Interviewer: A methionine on the target, a fish-egg lectin-like protein from Synchiropus splendidus, touches two loops of the starting nanobody at once.

The target sequence is: MKTAIALLLLSCFLAASHAFRCEEAPRYYGLRQFDAGQGMLVATNRYRTLMLTGTHWSLLSYQRFRHISIGRSGLWATDSSNKLFKMVGSKFLEATGLKLKVVAAGGNDFLMGVRASDNRTVCVRGSSALHYKGVGSVSWVLKTNIMKEISCGQNRCWAVDSSNRVYVMWNINQYCGGTSWVRVTGTSLKSVKVGQDGTVFGVMPNGVVCERRGITNSNPRGSSWREFPMCIAVDRLAYDLGRLWIASKSGLLLECRR

The starting binder is: EVQLVESGGGLVQPGGSLRLSCAASGFTFSGSIMSWVRQAPGKGLEWVATINAIIPKTYYVDSVKGRFTISRDNAKKSLYLQMNSLRAEDTAVYYCARLQGAAGVRFREDDIDHRGQGTLVTVSS

Backbone model:
Amino acid sequence: MKTAIALLLLSCFLAASHAFRCEEAPRYYGLRQFDAGQGMLVATNRYRTLMLTGTHWSLLSYQRFRHISIGRSGLWATDSSNKLFKMVGSKFLEATGLKLKVVAAGGNDFLMGVRASDNRTVCVRGSSALHYKGVGSVSWVLKTNIMKEISCGQNRCWAVDSSNRVYVMWNINQYCGGTSWVRVTGTSLKSVKVGQDGTVFGVMPNGVVCERRGITNSNPRGSSWREFPMCIAVDRLAYDLGRLWIASKSGLLLECRR
Amino acid sequence: EVQLVESGGGLVQPGGSLRLSCAASGFTFSGSIMSWVRQAPGKGLEWVATINAIIPKTYYVDSVKGRFTISRDNAKKSLYLQMNSLRAEDTAVYYCARLQGAAGVRFREDDIDHRGQGTLVTVSS
Repeated sequence: MKTAIALLLLSCFLAASHAFRCEEAPRYYGLRQFDAGQGMLVATNRYRTLMLTGTHWSLLSYQRFRHISIGRSGLWATDSSNKLFKMVGSKFLEATGLKLKVVAAGGNDFLMGVRASDNRTVCVRGSSALHYKGVGSVSWVLKTNIMKEISCGQNRCWAVDSSNRVYVMWNINQYCGGTSWVRVTGTSLKSVKVGQDGTVFGVMPNGVVCERRGITNSNPRGSSWREFPMCIAVDRLAYDLGRLWIASKSGLLLECRR
Repeated sequence: EVQLVESGGGLVQPGGSLRLSCAASGFTFSGSIMSWVRQAPGKGLEWVATINAIIPKTYYVDSVKGRFTISRDNAKKSLYLQMNSLRAEDTAVYYCARLQGAAGVRFREDDIDHRGQGTLVTVSS
């Protein structure tokens, strides 16, 4: 049985690579949440915040964060008390005036987040998102819909709600303008991620990865979903510049490329 | 047009030191993660060192830790590699590189977004 399972896993990596080639990342005990952006992979567990450096995980902070996000506006995180932090220099410093469960830092000149009090979406203006120096509050506006997870590219954000419905907002700028949340149909997703290049991946409730196809400037919500069955049932993913990071519930982390 | 121009290579005795420089232009240098890679005669490219842009972190291949130091000067758009305690096995053409994507699990040659023409370092008695 152990030999047969090992051979099946090896065969799966080799065979599944027609669409993606995957390699196992260094093990990370207690992996809870991770994000990819700006050429970095950052992750949290119950105790620490780490960054992948070559073949090793390097310490970023002893602070315990629930959610971490990396993008053009910097490295942002929220803790178990929903306090918002930004890495300034080598330290995470609290940004006050807003408590978030989820922060999305992938935008060019804004942040999106899920407000802790009511799960409504909020947008942090570029004056704060880009230039927060480690003291005081952030400038923000309320967006209307209730979401559980948000991910942002340059000027578009994709989100999922508690019923796994998918939404997109586009033309977002430093003043937190843009459209309302627009429903995207065709599948249900428990998680969605947007790259700086505009690529959108999601995880279906059954662990199948899919990609949104047909995204253009004239059709920002795209046209269809393409499924990618992986060798593992995917629980979480992140995407940055051609690298798809996928993780199982057990914490197996793979780096995949087309 | 992205350009990376390496300099500072040469012939040095074992145990000696060299400082490599890389002049960058045509992109936002201060926001880019930069690396040194090298190619020994008859071998493939090997990743040597990386310096982050957002977080003040540097990291190195094990064979050079403690001997090599990567640094940058964003005002001069320049990347540096200080190489001390040089060994014969450090003989290679050294390239300044911008890597695409995360500085991730394993280095592959197609991770290189752009590199310069290289500078030759020869460590010989």

What surrounds that methionine?

Designer: Target Met40 forms a hydrophobic patch with Met51, Leu60, Leu75 and Met87, covered by the binder's CDR2. CDR3 reaches from there to the target's charged Glu23, Arg243 and Arg257. All structures and binding outcomes here are computed predictions, not measurements. Numbering is sequential along each chain.

Interviewer: Does the binder variant Ile33Phe/Gly104Asp hold the target more tightly or more loosely?

Designer: Far more loosely, by prediction. Binder Ile33 rests against target Gly39, while binder Gly104 grazes target Leu52, Gly54 and Trp245. Added bulk or charge may fit poorly there, but the variant has no reliable pose to show it.

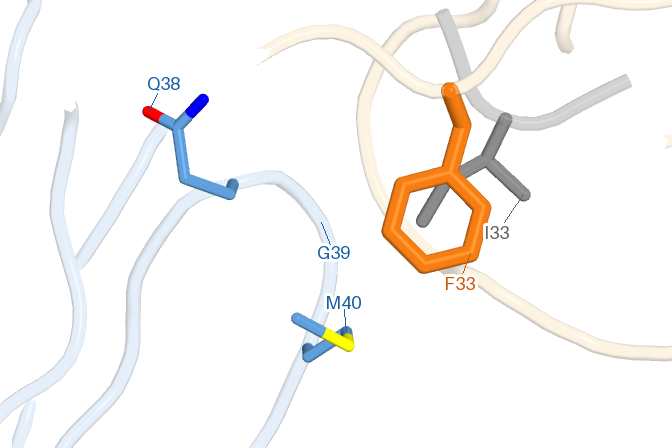
Ile33Phe is shown near target Gln38, Gly39 and Met40, with the old side chain gray, the new one orange and target residues blue. Dashes in these pictures mark polar contacts in a single prediction; the description keeps to bonds found in a majority of the models.

Interviewer: Does Lys57Ile favour binding or disfavour it?

Designer: Neither, the prediction suggests, so the parent sequence stays. In CDR2, isoleucine keeps lysine's contacts with target Met51 and Leu60 but loses its hydrogen bond to the Leu59 backbone. A better hydrophobic match may offset that loss.

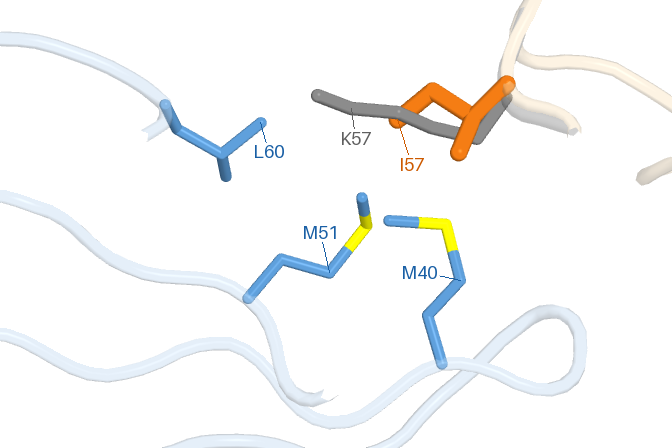
Lys57Ile is shown near target Met40, Met51 and Leu60, with the old binder laid onto the new pose.

Interviewer: Does Tyr59Ser/Gln100Tyr help or harm?

Designer: It harms predicted binding. Binder Tyr59 lies against target Thr53, and binder Gln100 just reaches target Arg243. Serine might give up useful packing, but the variant's placement is uncertain, and neither edit can be blamed alone.

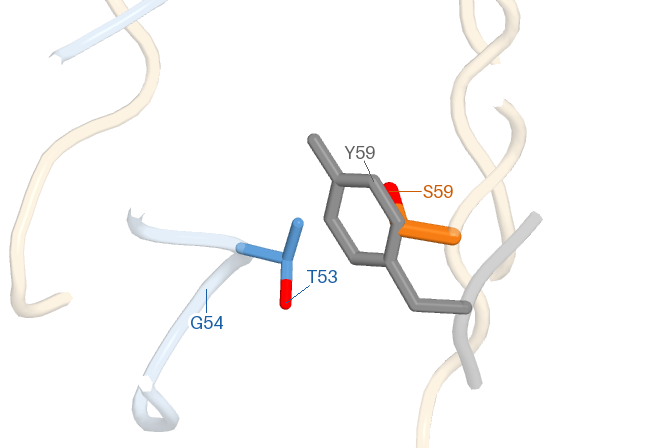
Tyr59Ser is shown near target Thr53 and Gly54.

Interviewer: Is Tyr59Phe/Gly101Glu enhancing, neutral or detrimental?

Designer: Detrimental to computed affinity. Phenylalanine removes the tyrosine hydroxyl, while glutamate replaces a CDR3 glycine that skims target Gly39, Asp240, Leu241 and Arg243. Repulsion from Asp240 is conceivable, though no dependable pose supports an explanation.

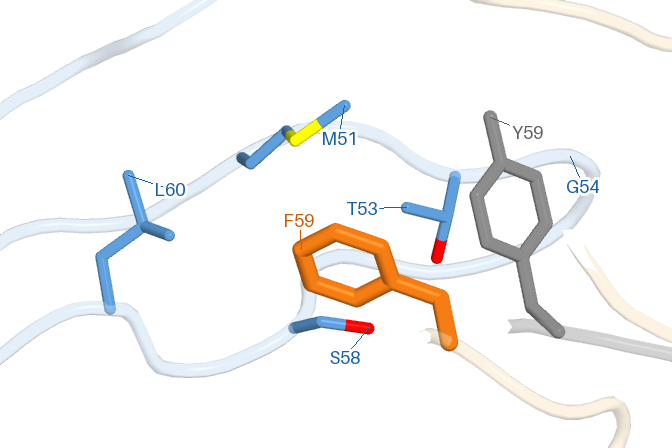
Tyr59Phe is shown near target Met51, Thr53 and Ser58.

Interviewer: Is binding tighter or looser with Ile55Leu/Ala102Trp?

Designer: Looser, as modelled. Binder Ile55 sits in the hydrophobic patch, and binder Ala102 contacts target Gly39 and Met40 while its backbone hydrogen bonds to Arg243. Altered branching or a large ring could disturb these fits, but the new pose is unresolved.

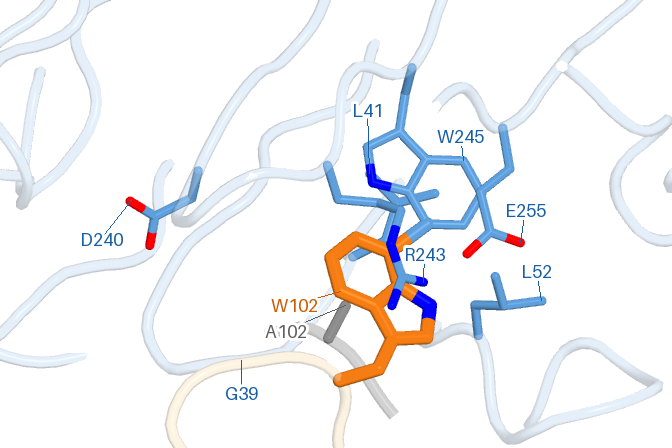
Ala102Trp is shown near target Gly39, Arg243 and Trp245.

Interviewer: Is binding favoured or disfavoured by Lys57Phe/Gln100Arg?

Designer: Strongly favoured in the prediction, and this becomes the parent sequence. Binder Phe57 loses lysine's hydrogen bond but spreads across target Met51, Thr53, Ser58 and Leu60. Binder Arg100 only brushes target Leu241. The binder's Ile54 and Ile55 also gain target Arg72 and Met51, respectively. A flat ring may cover this surface better than isoleucine does, although the two edits share the credit.

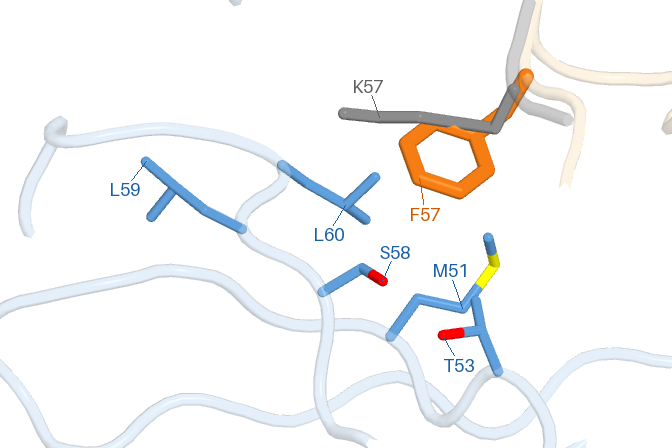
Lys57Phe is shown near target Met51, Thr53, Ser58 and Leu60.

Interviewer: Tell me whether Pro56Asn/Val105Tyr helps or harms.

Designer: It harms modelled binding greatly. Binder Asn56 keeps little of proline's contact with target Gly89. Binder Tyr105 reaches target Pro26, Leu52 and Trp245, but loses valine's backbone hydrogen bond to Glu255. The pose shifts, and binder Asn52 and Ile54 leave target Met40, so local gains may cost the wider fit.

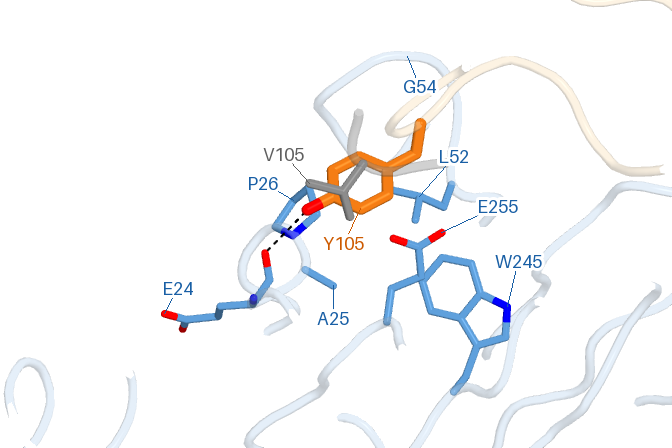
Val105Tyr is shown near target Ala25, Pro26, Trp245 and Glu255.

Interviewer: How would you classify Arg106Tyr/Arg108Glu?

Designer: Strongly detrimental to predicted affinity. In CDR3, Tyr106 still touches target Glu23 but cannot form arginine's salt bridge. Binder Glu108 removes a positive charge beside target Arg257 and pairs with target Arg21. That looks attractive, yet may not repay the lost bridge and the contacts lost elsewhere.

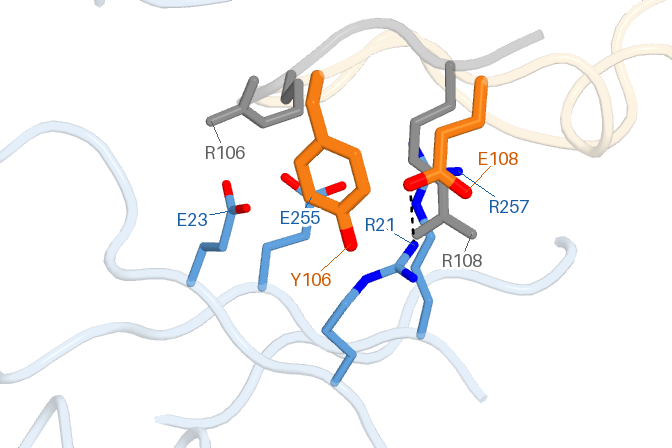
Arg106Tyr/Arg108Glu is shown near target Arg21, Glu23 and Arg257.

Interviewer: Does Tyr59His/Arg106Asp tighten or loosen binding?

Designer: It is expected to loosen it greatly. Binder His59 keeps target Thr53 but loses Met51, and binder Asp106 puts a negative charge beside target Glu23. Turning attraction into repulsion plausibly contributes, even though binder Arg108 takes over a bridge to that glutamate.

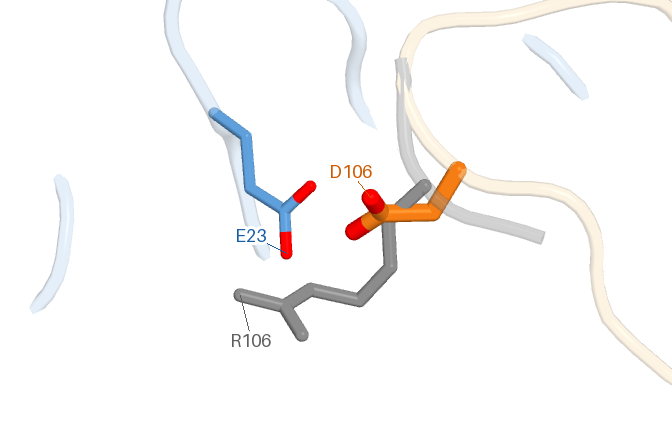
Arg106Asp is shown near target Glu23.

Interviewer: Does Tyr59Lys favour or disfavour binding?

Designer: It strongly disfavours predicted binding. Lysine retains target Thr53 but not Met51, and binder Ala102 trades its backbone hydrogen bond with target Gly39 for one with Asp240. This single edit suggests that the hydrophobic patch's edge suits tyrosine better than a flexible, charged chain.

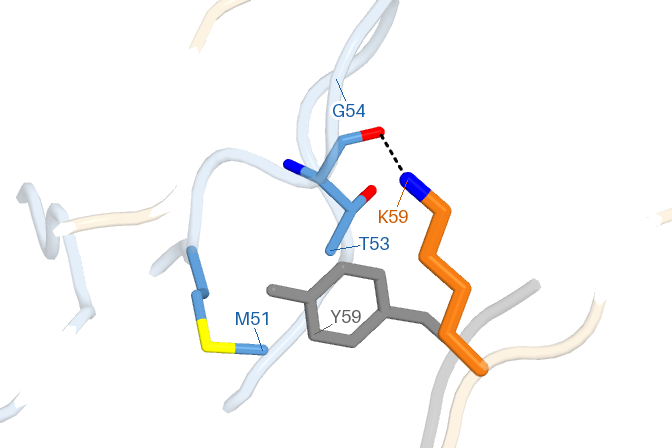
Tyr59Lys is shown near target Met51, Thr53 and Gly54.

Interviewer: Is Ile55Phe/Gly104Asn a help or a harm?

Designer: A large harm, by prediction. Binder Phe55 leaves target Met51, Leu60 and Met87 for Gln38, Ile70 and Gly74. Binder Asn104 hydrogen bonds to the target backbone at Leu52 and Gly54. The pose shifts, taking binder Asn52 and Ile54 off target Met40, perhaps to accommodate the larger side chains.

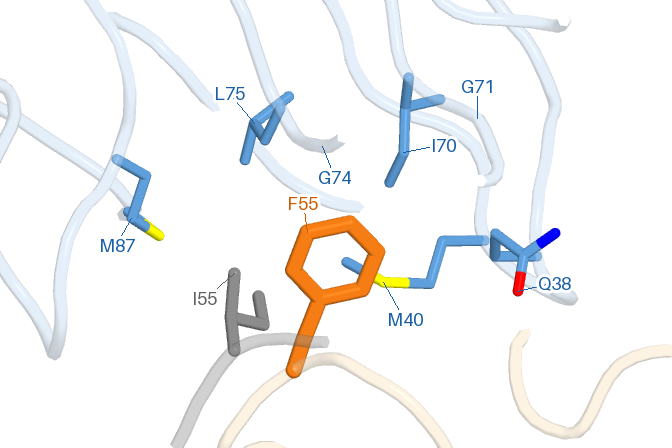
Ile55Phe is shown near target Gln38, Met40, Ile70 and Leu75.

Interviewer: Classify Gly101Tyr: enhancing, neutral or detrimental?

Designer: Enhancing for computed affinity, so it joins the parent sequence. Where glycine hardly reaches the target, tyrosine lies against its Gly39, Leu241 and Arg243 and hydrogen bonds to Trp245. Binder Ala103 gains a backbone hydrogen bond with target Gly39. Filling this space apparently outweighs losses such as the bridge from binder Asp111 to target Arg257.

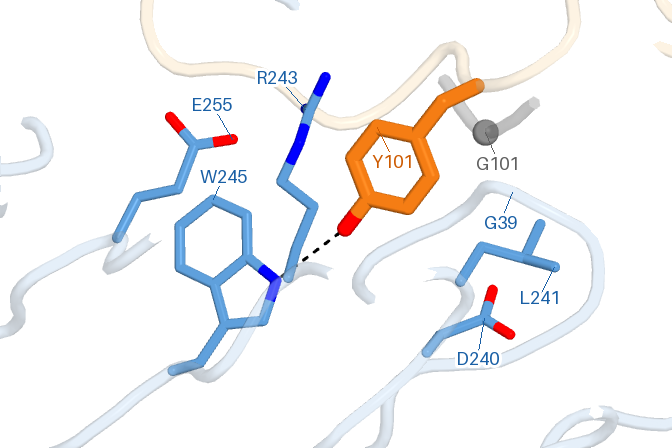
Gly101Tyr is shown near target Gly39, Leu241, Arg243 and Trp245.

Interviewer: Does the Tyr59Phe/Val105Ala variant bind more tightly or more loosely?

Designer: Much more loosely, as modelled. Binder Ala105 keeps the backbone hydrogen bond but loses valine's packing against target Glu23, Ala25, Trp245 and Glu255. Binder Phe59 adds contacts with target Met51 and Ser58, which casts suspicion on the alanine without isolating it.

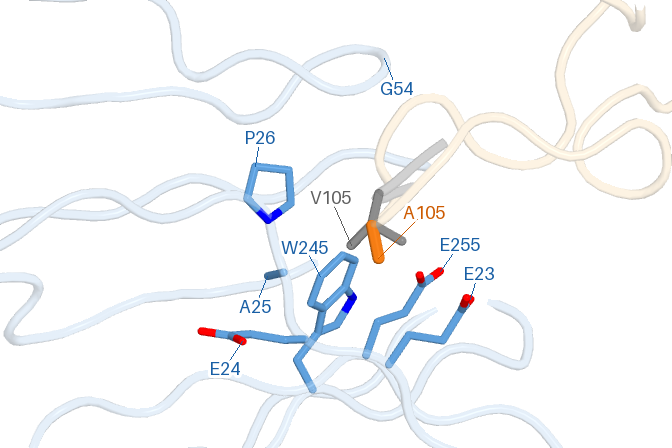
Val105Ala is shown near target Glu23, Ala25, Trp245 and Glu255.

Interviewer: Does Ile55Phe alone favour binding or disfavour it?

Designer: It sharply disfavours it in the prediction. The ring stays on the hydrophobic patch, exchanging target Met51 for Leu75, but binder Ile54 and Pro56 lose target Gly74 and Gly89, respectively. Shape seems to matter here as well as hydrophobicity.

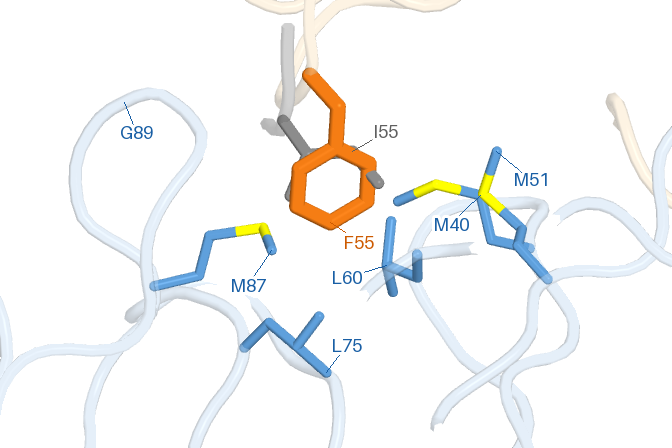
Ile55Phe is shown near target Met40, Met51, Leu60, Leu75 and Met87.

Interviewer: Does Ile33Asn/Arg100Thr help or harm?

Designer: It helps predicted binding, and both edits enter the parent sequence. In CDR1, Asn33 replaces a glancing contact with a hydrogen bond to the target's Gln38 backbone. Binder Thr100 hydrogen bonds to target Arg243, while binder Tyr101 trades its bond to target Trp245 for the Gly37 and Met40 backbones. Small polar groups seem to suit these partners, though the edits' contributions are not separated.

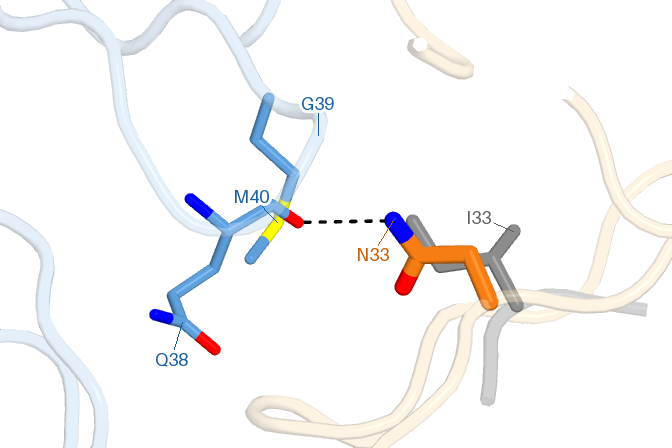
Ile33Asn is shown near target Gln38, Gly39 and Met40.

Interviewer: Is Tyr101Asp/Arg108His enhancing, neutral or detrimental?

Designer: Severely detrimental to modelled affinity. Binder Asp101 touches target Leu241 and makes a backbone hydrogen bond with Gly39, but most of tyrosine's contacts vanish, as does the bond from binder Thr100 to target Arg243. Binder His108 still meets target Arg257, and any relief from repulsion there seems too small to compensate.

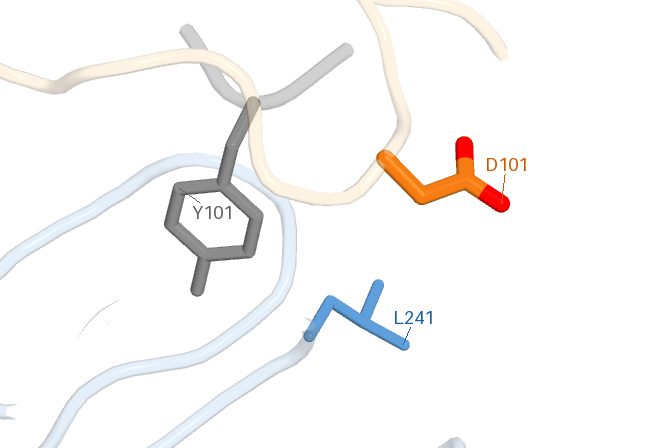
Tyr101Asp is shown near target Leu241, with the old binder laid onto the new pose.

Interviewer: Which design ranks highest overall?

Designer: The one carrying Ile33Asn/Lys57Phe/Gln100Thr/Gly101Tyr relative to the start. Its predicted binding is far better, and its interface is modelled with confidence.

Its sequence is: EVQLVESGGGLVQPGGSLRLSCAASGFTFSGSNMSWVRQAPGKGLEWVATINAIIPFTYYVDSVKGRFTISRDNAKKSLYLQMNSLRAEDTAVYYCARLTYAAGVRFREDDIDHRGQGTLVTVSS

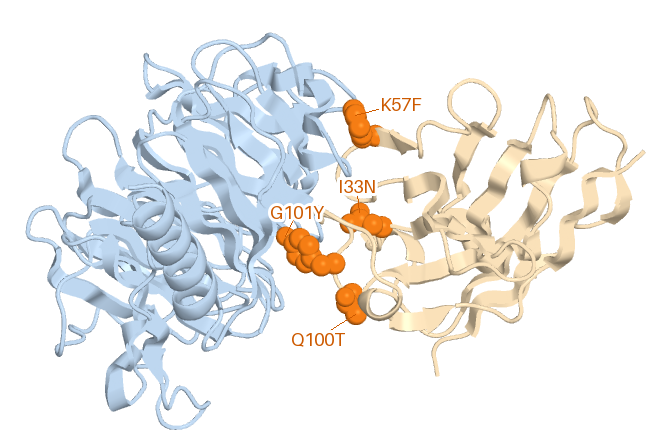
The whole final complex is shown with the target pale blue, the binder pale orange and side chains that differ from the start as orange spheres.

Interviewer: What does this target want from a binder?

Designer: Over the target's methionine-rich patch, the predictions favour a CDR2 with branched Ile55 and aromatic Phe57 and Tyr59. Around target Gly39, they favour hydrogen bonds to the backbone from binder Asn33, Tyr101, Ala102 and Ala103, with the tyrosine ring adding broad packing. On the charged side, they favour binder Val105 against target Trp245, binder Thr100 bonded to target Arg243, and complementary charges: binder Arg106 with target Glu23, and binder Asp111 with target Arg243 and Arg257.

They argue most directly against phenylalanine at binder position 55 and lysine at 59. With less certainty, since those edits come in pairs, they also discourage enlarging the binder's Ala102 or Gly104, resizing Val105, placing an acid at 101 or removing the positive charge at 106.